Scientist: The target is a fibronectin type-III domain of human receptor-type tyrosine-protein phosphatase beta: APSPPSLMSFADIANTSLAITWKGPPDWTDYNDFELQWLPRDALTVFNPYNNRKSEGRIVYGLRPGRSYQFNVKTVSGDSWKTYSKPIFGSVRTKPD

The starting binder is this nanobody: EVQLVESGGRLVRTGGSLRLSCAASGSVSRIDVMGWFRQAPGKEREVVALIRTRSGRTNHADFVKGRFTISRDNAKNTVYLQMNSLKPEDTAVYYCAAIDEEEDEVYWGQGTQVTVSS

Predicted structure:
Amino acid sequence: APSPPSLMSFADIANTSLAITWKGPPDWTDYNDFELQWLPRDALTVFNPYNNRKSEGRIVYGLRPGRSYQFNVKTVSGDSWKTYSKPIFGSVRTKPD
Amino acid sequence: EVQLVESGGRLVRTGGSLRLSCAASGSVSRIDVMGWFRQAPGKEREVVALIRTRSGRTNHADFVKGRFTISRDNAKNTVYLQMNSLKPEDTAVYYCAAIDEEEDEVYWGQGTQVTVSS
């Protein structure tokens, strides 16, 4: 399995959106993507502004105001038969209306 | 593989209304979300409104709440932005975006200029 990401951080925290970043595994790691999950499962979408699956961040749109979320990120390897790292976790609260 | 063509941007007076359109063509069945972003000179591109193509669920940026409304015509693969009570601060190039969540890709239109005069 690939090495997990590290250093999860949150930025640009608004009432219904936020940016999430992390540090990917070392460049020599055989990986091609990250899997981002969150609870509660409120988001309208996850947006990748760089059109690169290996980008070390995403923007999450359509969350609920004033709500706490737990995010997790895994490193993804493979194409048809995917393998996943262990997750890293972080928590954040959106701003109130 | 997805092409987006915006239209409808023009000069309007403060307090006026305008409707933007964005027609999608190509591999449109793969698109999960469509929406509008805007970029004013010297500023970063910012989200205006988003809509999920299957469910119709929407999200609007706080700064346009109550003034702008996103909608979609499923039969035409077209999204609209109804812009009411326009202010000079709304002056920007408005970009249509389409998101393929499976491939983690975003497609952009060419942009349409909206200018709001005093």

Numbering runs sequentially along each chain, with no antibody scheme. How does the binder sit?

Colleague: The structures and all effects on binding are computed, with no experimental test. The binder's framework residues Phe37, Val47 and Trp108 cover a patch formed by target Phe47 and Tyr61. Val33 in its first loop, CDR1, and Leu50, Arg52 and Arg57 in CDR2 gather around target Leu44. CDR3 also touches target Phe47 and makes polar contacts with target Thr45, Asn48, Asn51, Arg53 and Arg58.

Scientist: What happens with threonine in place of Val106, in the binder's CDR3?

Colleague: It comes out ahead in the prediction and is kept. Both residues rest on target Phe47 and hydrogen bond through their backbone to target Asn51, while binder Ile99 loses its contact with that phenylalanine. Threonine adds a hydroxyl to a similar branched shape, but the contacts don't explain the gain.

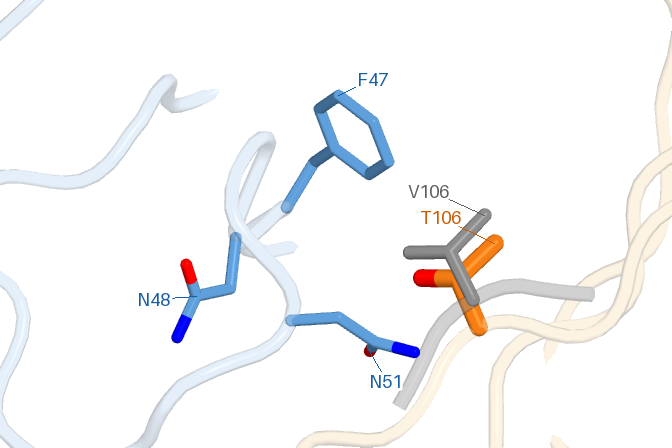
Threonine (orange) in place of binder Val106 (gray), with target Phe47, Asn48 and Asn51 in blue. Only one of the repeated predictions is pictured each time, with dashes for its possible hydrogen bonds; a bond that most other predictions lack is treated as absent in the text.

Scientist: Building on that, what about isoleucine in place of Arg57, in CDR2?

Colleague: The prediction puts it far behind the best design so far. Arginine lies against target Leu44 and hydrogen bonds to the backbone of target Asp42 and Gly62. Isoleucine's side chain cannot make those bonds and only grazes the leucine, which probably explains the loss.

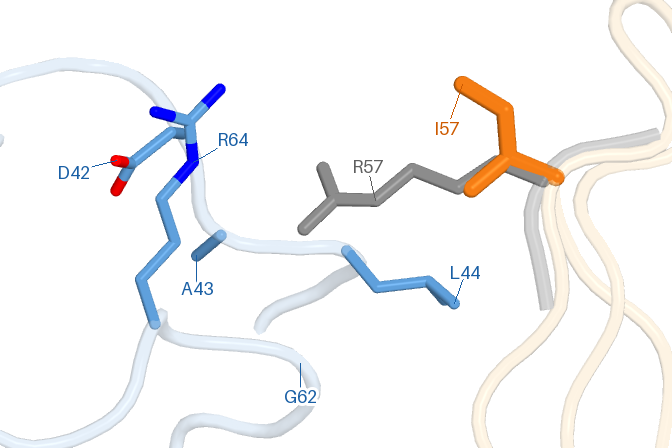
Isoleucine in place of binder Arg57, with target Asp42, Leu44, Gly62 and Arg64.

Scientist: And arginine in place of Glu105, in CDR3?

Colleague: This variant comes out ahead in the prediction and becomes the best design so far. Either residue merely brushes target Asn51, so direct contacts offer no explanation. Reversing one charge may ease repulsion within this very acidic loop.

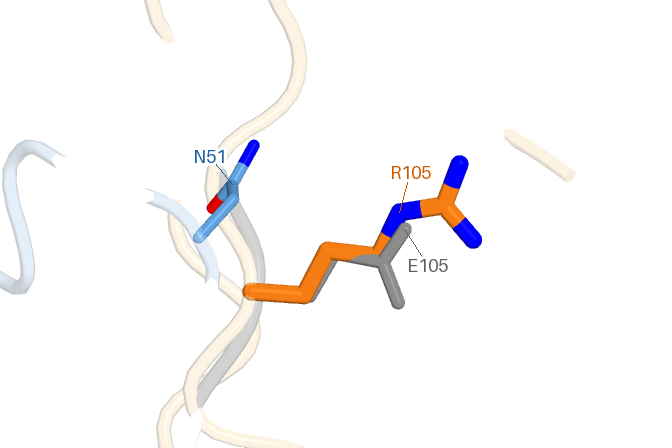
Arginine in place of binder Glu105, with target Asn51.

Scientist: With Thr106 and Arg105 in the binder, how does aspartate in place of Arg57 fare?

Colleague: It falls far behind in the prediction. The bonds to target Asp42 and Gly62 disappear, and neither this position nor binder Arg52 now sits snugly on target Leu44. Aspartate is short and cannot donate hydrogen bonds to backbone carbonyls, so it seems a poor match.

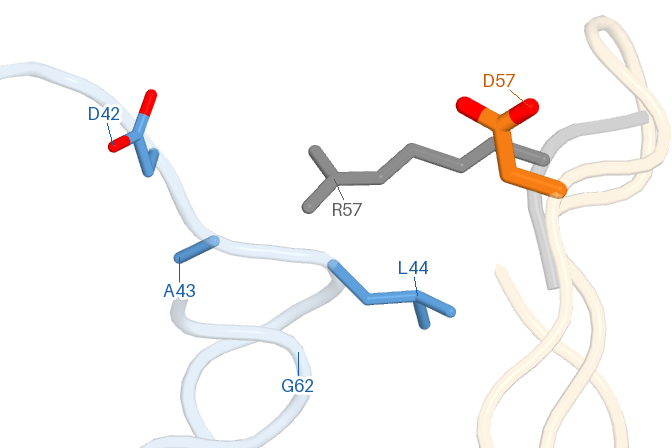
Aspartate in place of binder Arg57, with target Asp42, Leu44 and Gly62.

Scientist: What about phenylalanine in place of Leu50, in CDR2?

Colleague: That comes out far behind in the prediction. Leucine contacts target Leu44 and Tyr61. Phenylalanine keeps both and adds target Thr45, while binder Glu103 gains a backbone hydrogen bond to target Arg53. Those additions don't account for the result, though the larger ring may strain the fit.

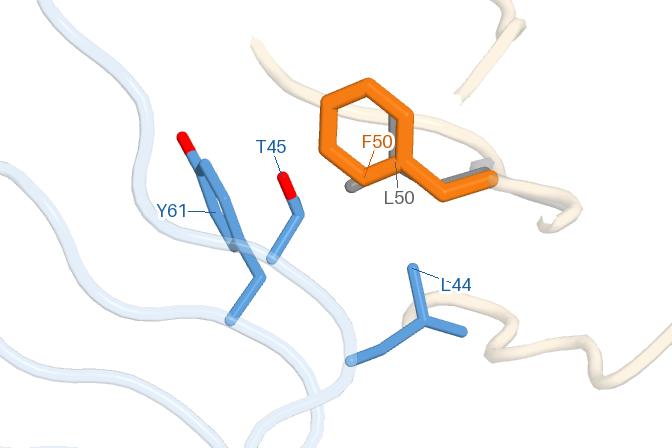
Phenylalanine in place of binder Leu50, with target Leu44, Thr45 and Tyr61.

Scientist: And tyrosine in place of Asp100, in CDR3?

Colleague: In the prediction, it lands far behind. Neither residue has a consistent contact with the target, but binder Glu103 loses its salt bridge to target Arg53. That could be a symptom of a wider disturbance, if aspartate helps shape the loop.

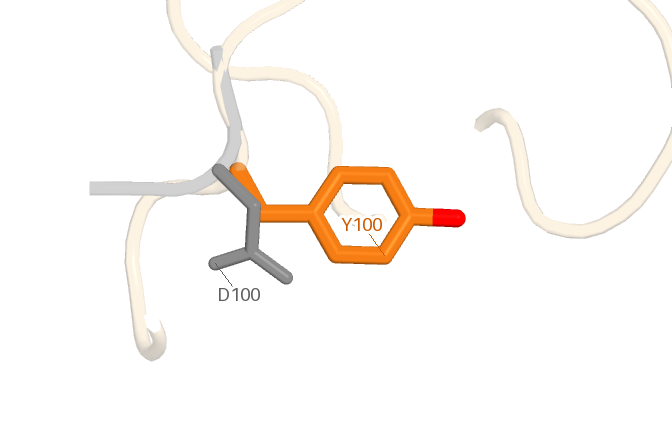
Tyrosine in place of binder Asp100, with the old binder overlaid on the new pose and no target residue near enough to draw.

Scientist: How does valine in place of binder Arg57 do?

Colleague: It ends up far behind in the prediction. Valine hardly reaches target Leu44 and loses the bonds to target Asp42 and Gly62. A short hydrocarbon apparently cannot replace arginine's long stem and polar tip.

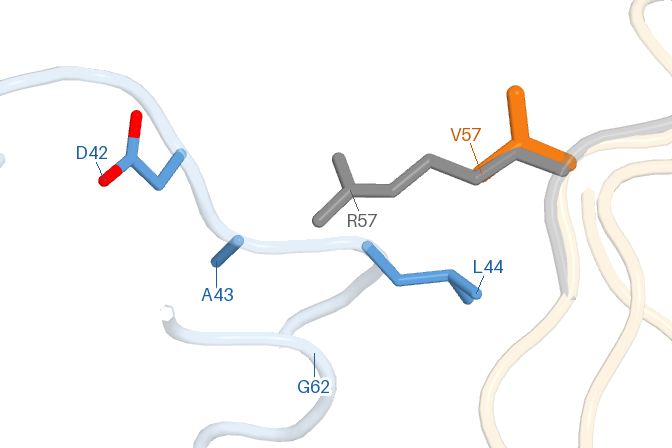
Valine in place of binder Arg57, with target Asp42, Leu44 and Gly62.

Scientist: And alanine in place of binder Arg57?

Colleague: This too is far behind in the prediction, with the same bonds gone and little contact left with target Leu44. Since alanine is unlikely to crowd anything, the missing arginine interactions look like the cause.

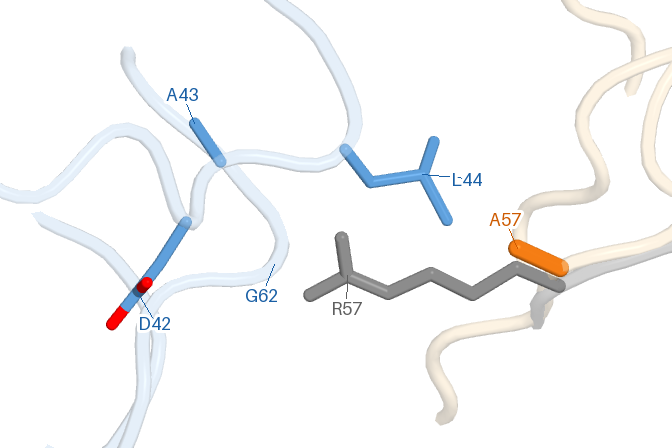
Alanine in place of binder Arg57, with target Asp42, Leu44 and Gly62.

Scientist: What does glycine in place of Arg52 do in CDR2?

Colleague: It comes out about level in the prediction, so arginine stays. Arginine rests on target Leu44 and hydrogen bonds to its backbone, whereas glycine scarcely meets it. Binder Leu50 also loses that leucine, while binder Ile99 regains target Phe47, perhaps compensating.

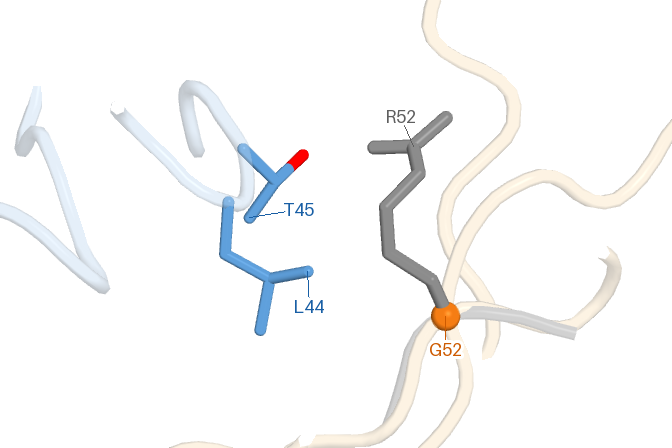
Glycine in place of binder Arg52, with target Leu44 and Thr45.

Scientist: What about leucine in place of Arg105, in CDR3?

Colleague: The prediction is essentially unchanged, and the swap isn't kept. Leucine settles against target Asn51, which arginine only skims, but the closer contact brings no evident net benefit.

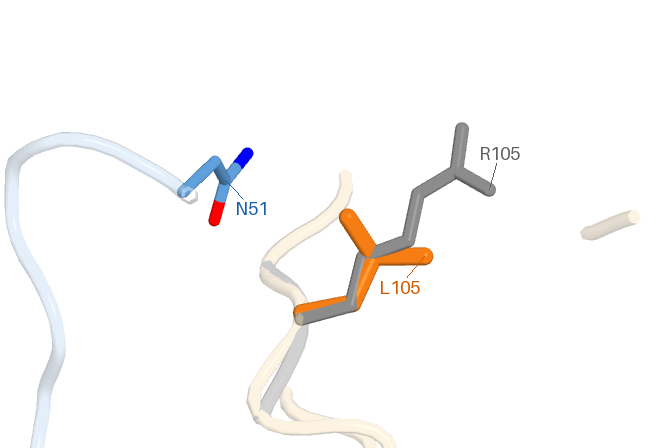
Leucine in place of binder Arg105, with target Asn51.

Scientist: And aspartate in place of Asn59, in CDR2?

Colleague: It is roughly even in the prediction, so asparagine remains. Both lie against target Gly62, and aspartate adds a hydrogen bond to its backbone. The cost of drawing a charge out of water may cancel that gain.

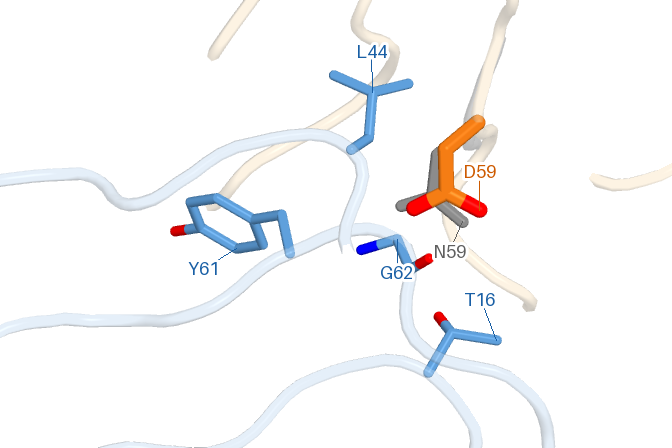
Aspartate in place of binder Asn59, with target Thr16, Leu44, Tyr61 and Gly62.

Scientist: How about asparagine in place of Thr106, in CDR3?

Colleague: It comes out neither ahead nor behind in the prediction, and threonine stays. Asparagine preserves threonine's contacts and adds hydrogen bonds to target Asn51 and the backbone of target Asn48. Binder Ile99 regains target Phe47, but binder Asp62 loses a hydrogen bond to target Asn15, so the changes may offset each other.

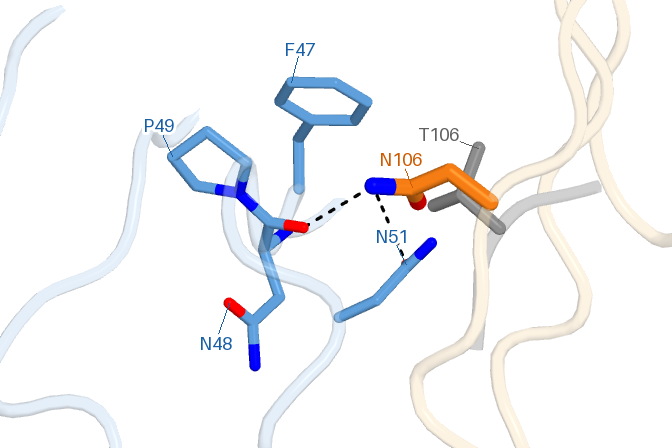
Asparagine in place of binder Thr106, with target Phe47, Asn48 and Asn51.

Scientist: And tyrosine in place of binder Arg105?

Colleague: Tyrosine comes out ahead in the prediction and joins the best design so far. It turns arginine's glancing touch on target Asn51 into close packing. Leucine also packed there without a gain, so the flat ring may suit the asparagine's planar amide better.

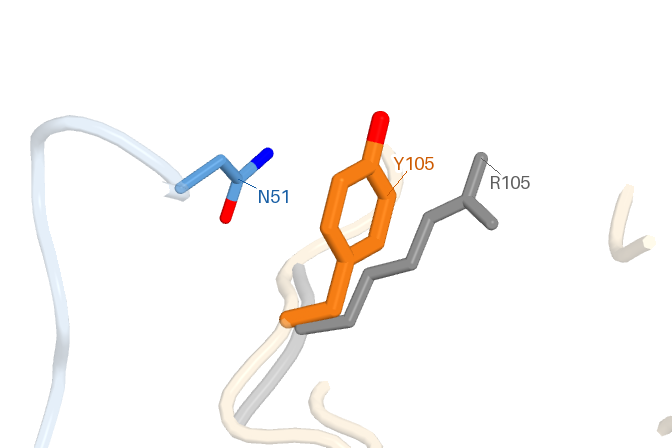
Tyrosine in place of binder Arg105, with target Asn51.

Scientist: What happens with alanine in place of Glu103, in CDR3?

Colleague: The two are about level in the prediction, and glutamate is retained. Alanine gives up the salt bridge and backbone hydrogen bond to target Arg53, while binder Glu102 picks up a backbone bond to it. The bridge appears dispensable here, which cautions against blaming its loss alone for the result at binder position 100.

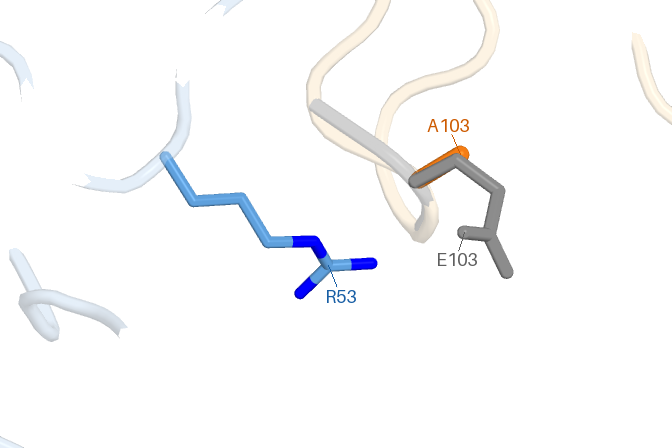
Alanine in place of binder Glu103, with target Arg53.

Scientist: What about tryptophan in place of Arg57, in CDR2?

Colleague: The prediction leaves it far behind. Its ring lies against target Ala43 and Leu44, but the bonds to target Asp42 and Gly62 are lost. Packing alone seems unable to make up for them.

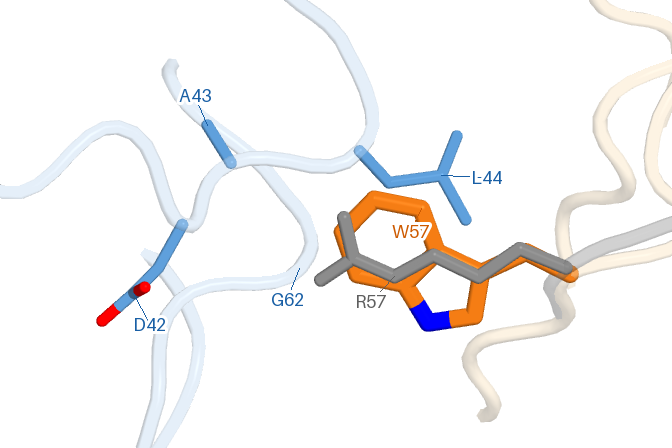
Tryptophan in place of binder Arg57, with target Asp42, Ala43, Leu44 and Gly62.

Scientist: And phenylalanine in place of Val33, in CDR1?

Colleague: That variant comes out far behind in the prediction. Valine nestles against target Leu44 and Thr45. With phenylalanine, the binder cannot be placed reliably, so its contacts are unknown. The ring may be too large for the space.

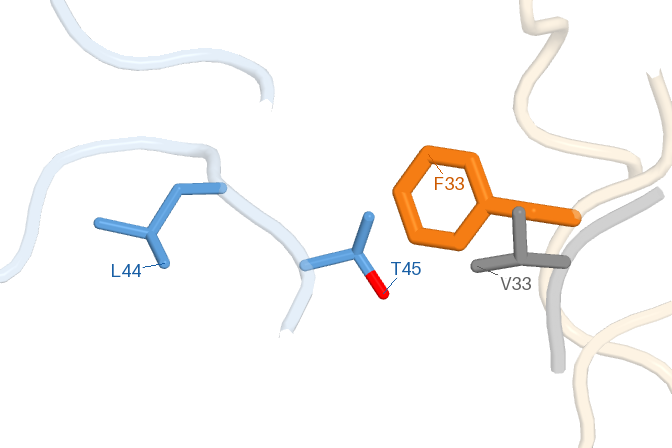
Phenylalanine in place of binder Val33, with target Leu44 and Thr45.

Scientist: Which design is best overall?

Colleague: The one with tyrosine in place of Glu105 and threonine in place of Val106. It comes out far ahead of the start in the prediction, with a confidently modeled interface: EVQLVESGGRLVRTGGSLRLSCAASGSVSRIDVMGWFRQAPGKEREVVALIRTRSGRTNHADFVKGRFTISRDNAKNTVYLQMNSLKPEDTAVYYCAAIDEEEDYTYWGQGTQVTVSS

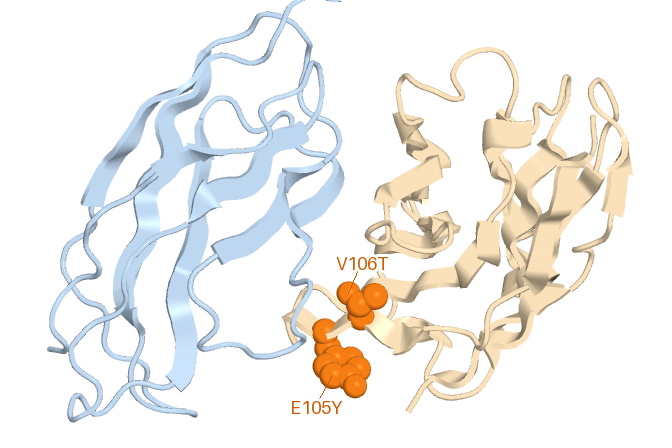
The final complex, with the target pale blue, the binder pale orange and the changed side chains as orange spheres.

Scientist: So what does this target want from a binder?

Colleague: The predictions favor arginine at binder position 57, reaching the backbone of target Asp42 and Gly62, since every replacement tried falls far behind. They also favor the binder's aliphatic Val33 and Leu50 beside target Leu44, and in CDR3, Asp100, Tyr105 against target Asn51, and Thr106 against target Phe47, where asparagine does about as well. Binder Phe37, Val47 and Trp108 cover the target's aromatic patch, and binder Glu101 and Asp104 supply polar contacts, though no variant tests these five.

Binder positions 52, 59 and 103 each tolerate the one swap tried, so a hydrogen bond gained or lost need not change predicted binding. What the predictions disfavor is giving up Arg57 or putting bulky rings at binder positions 33, 50 and 100.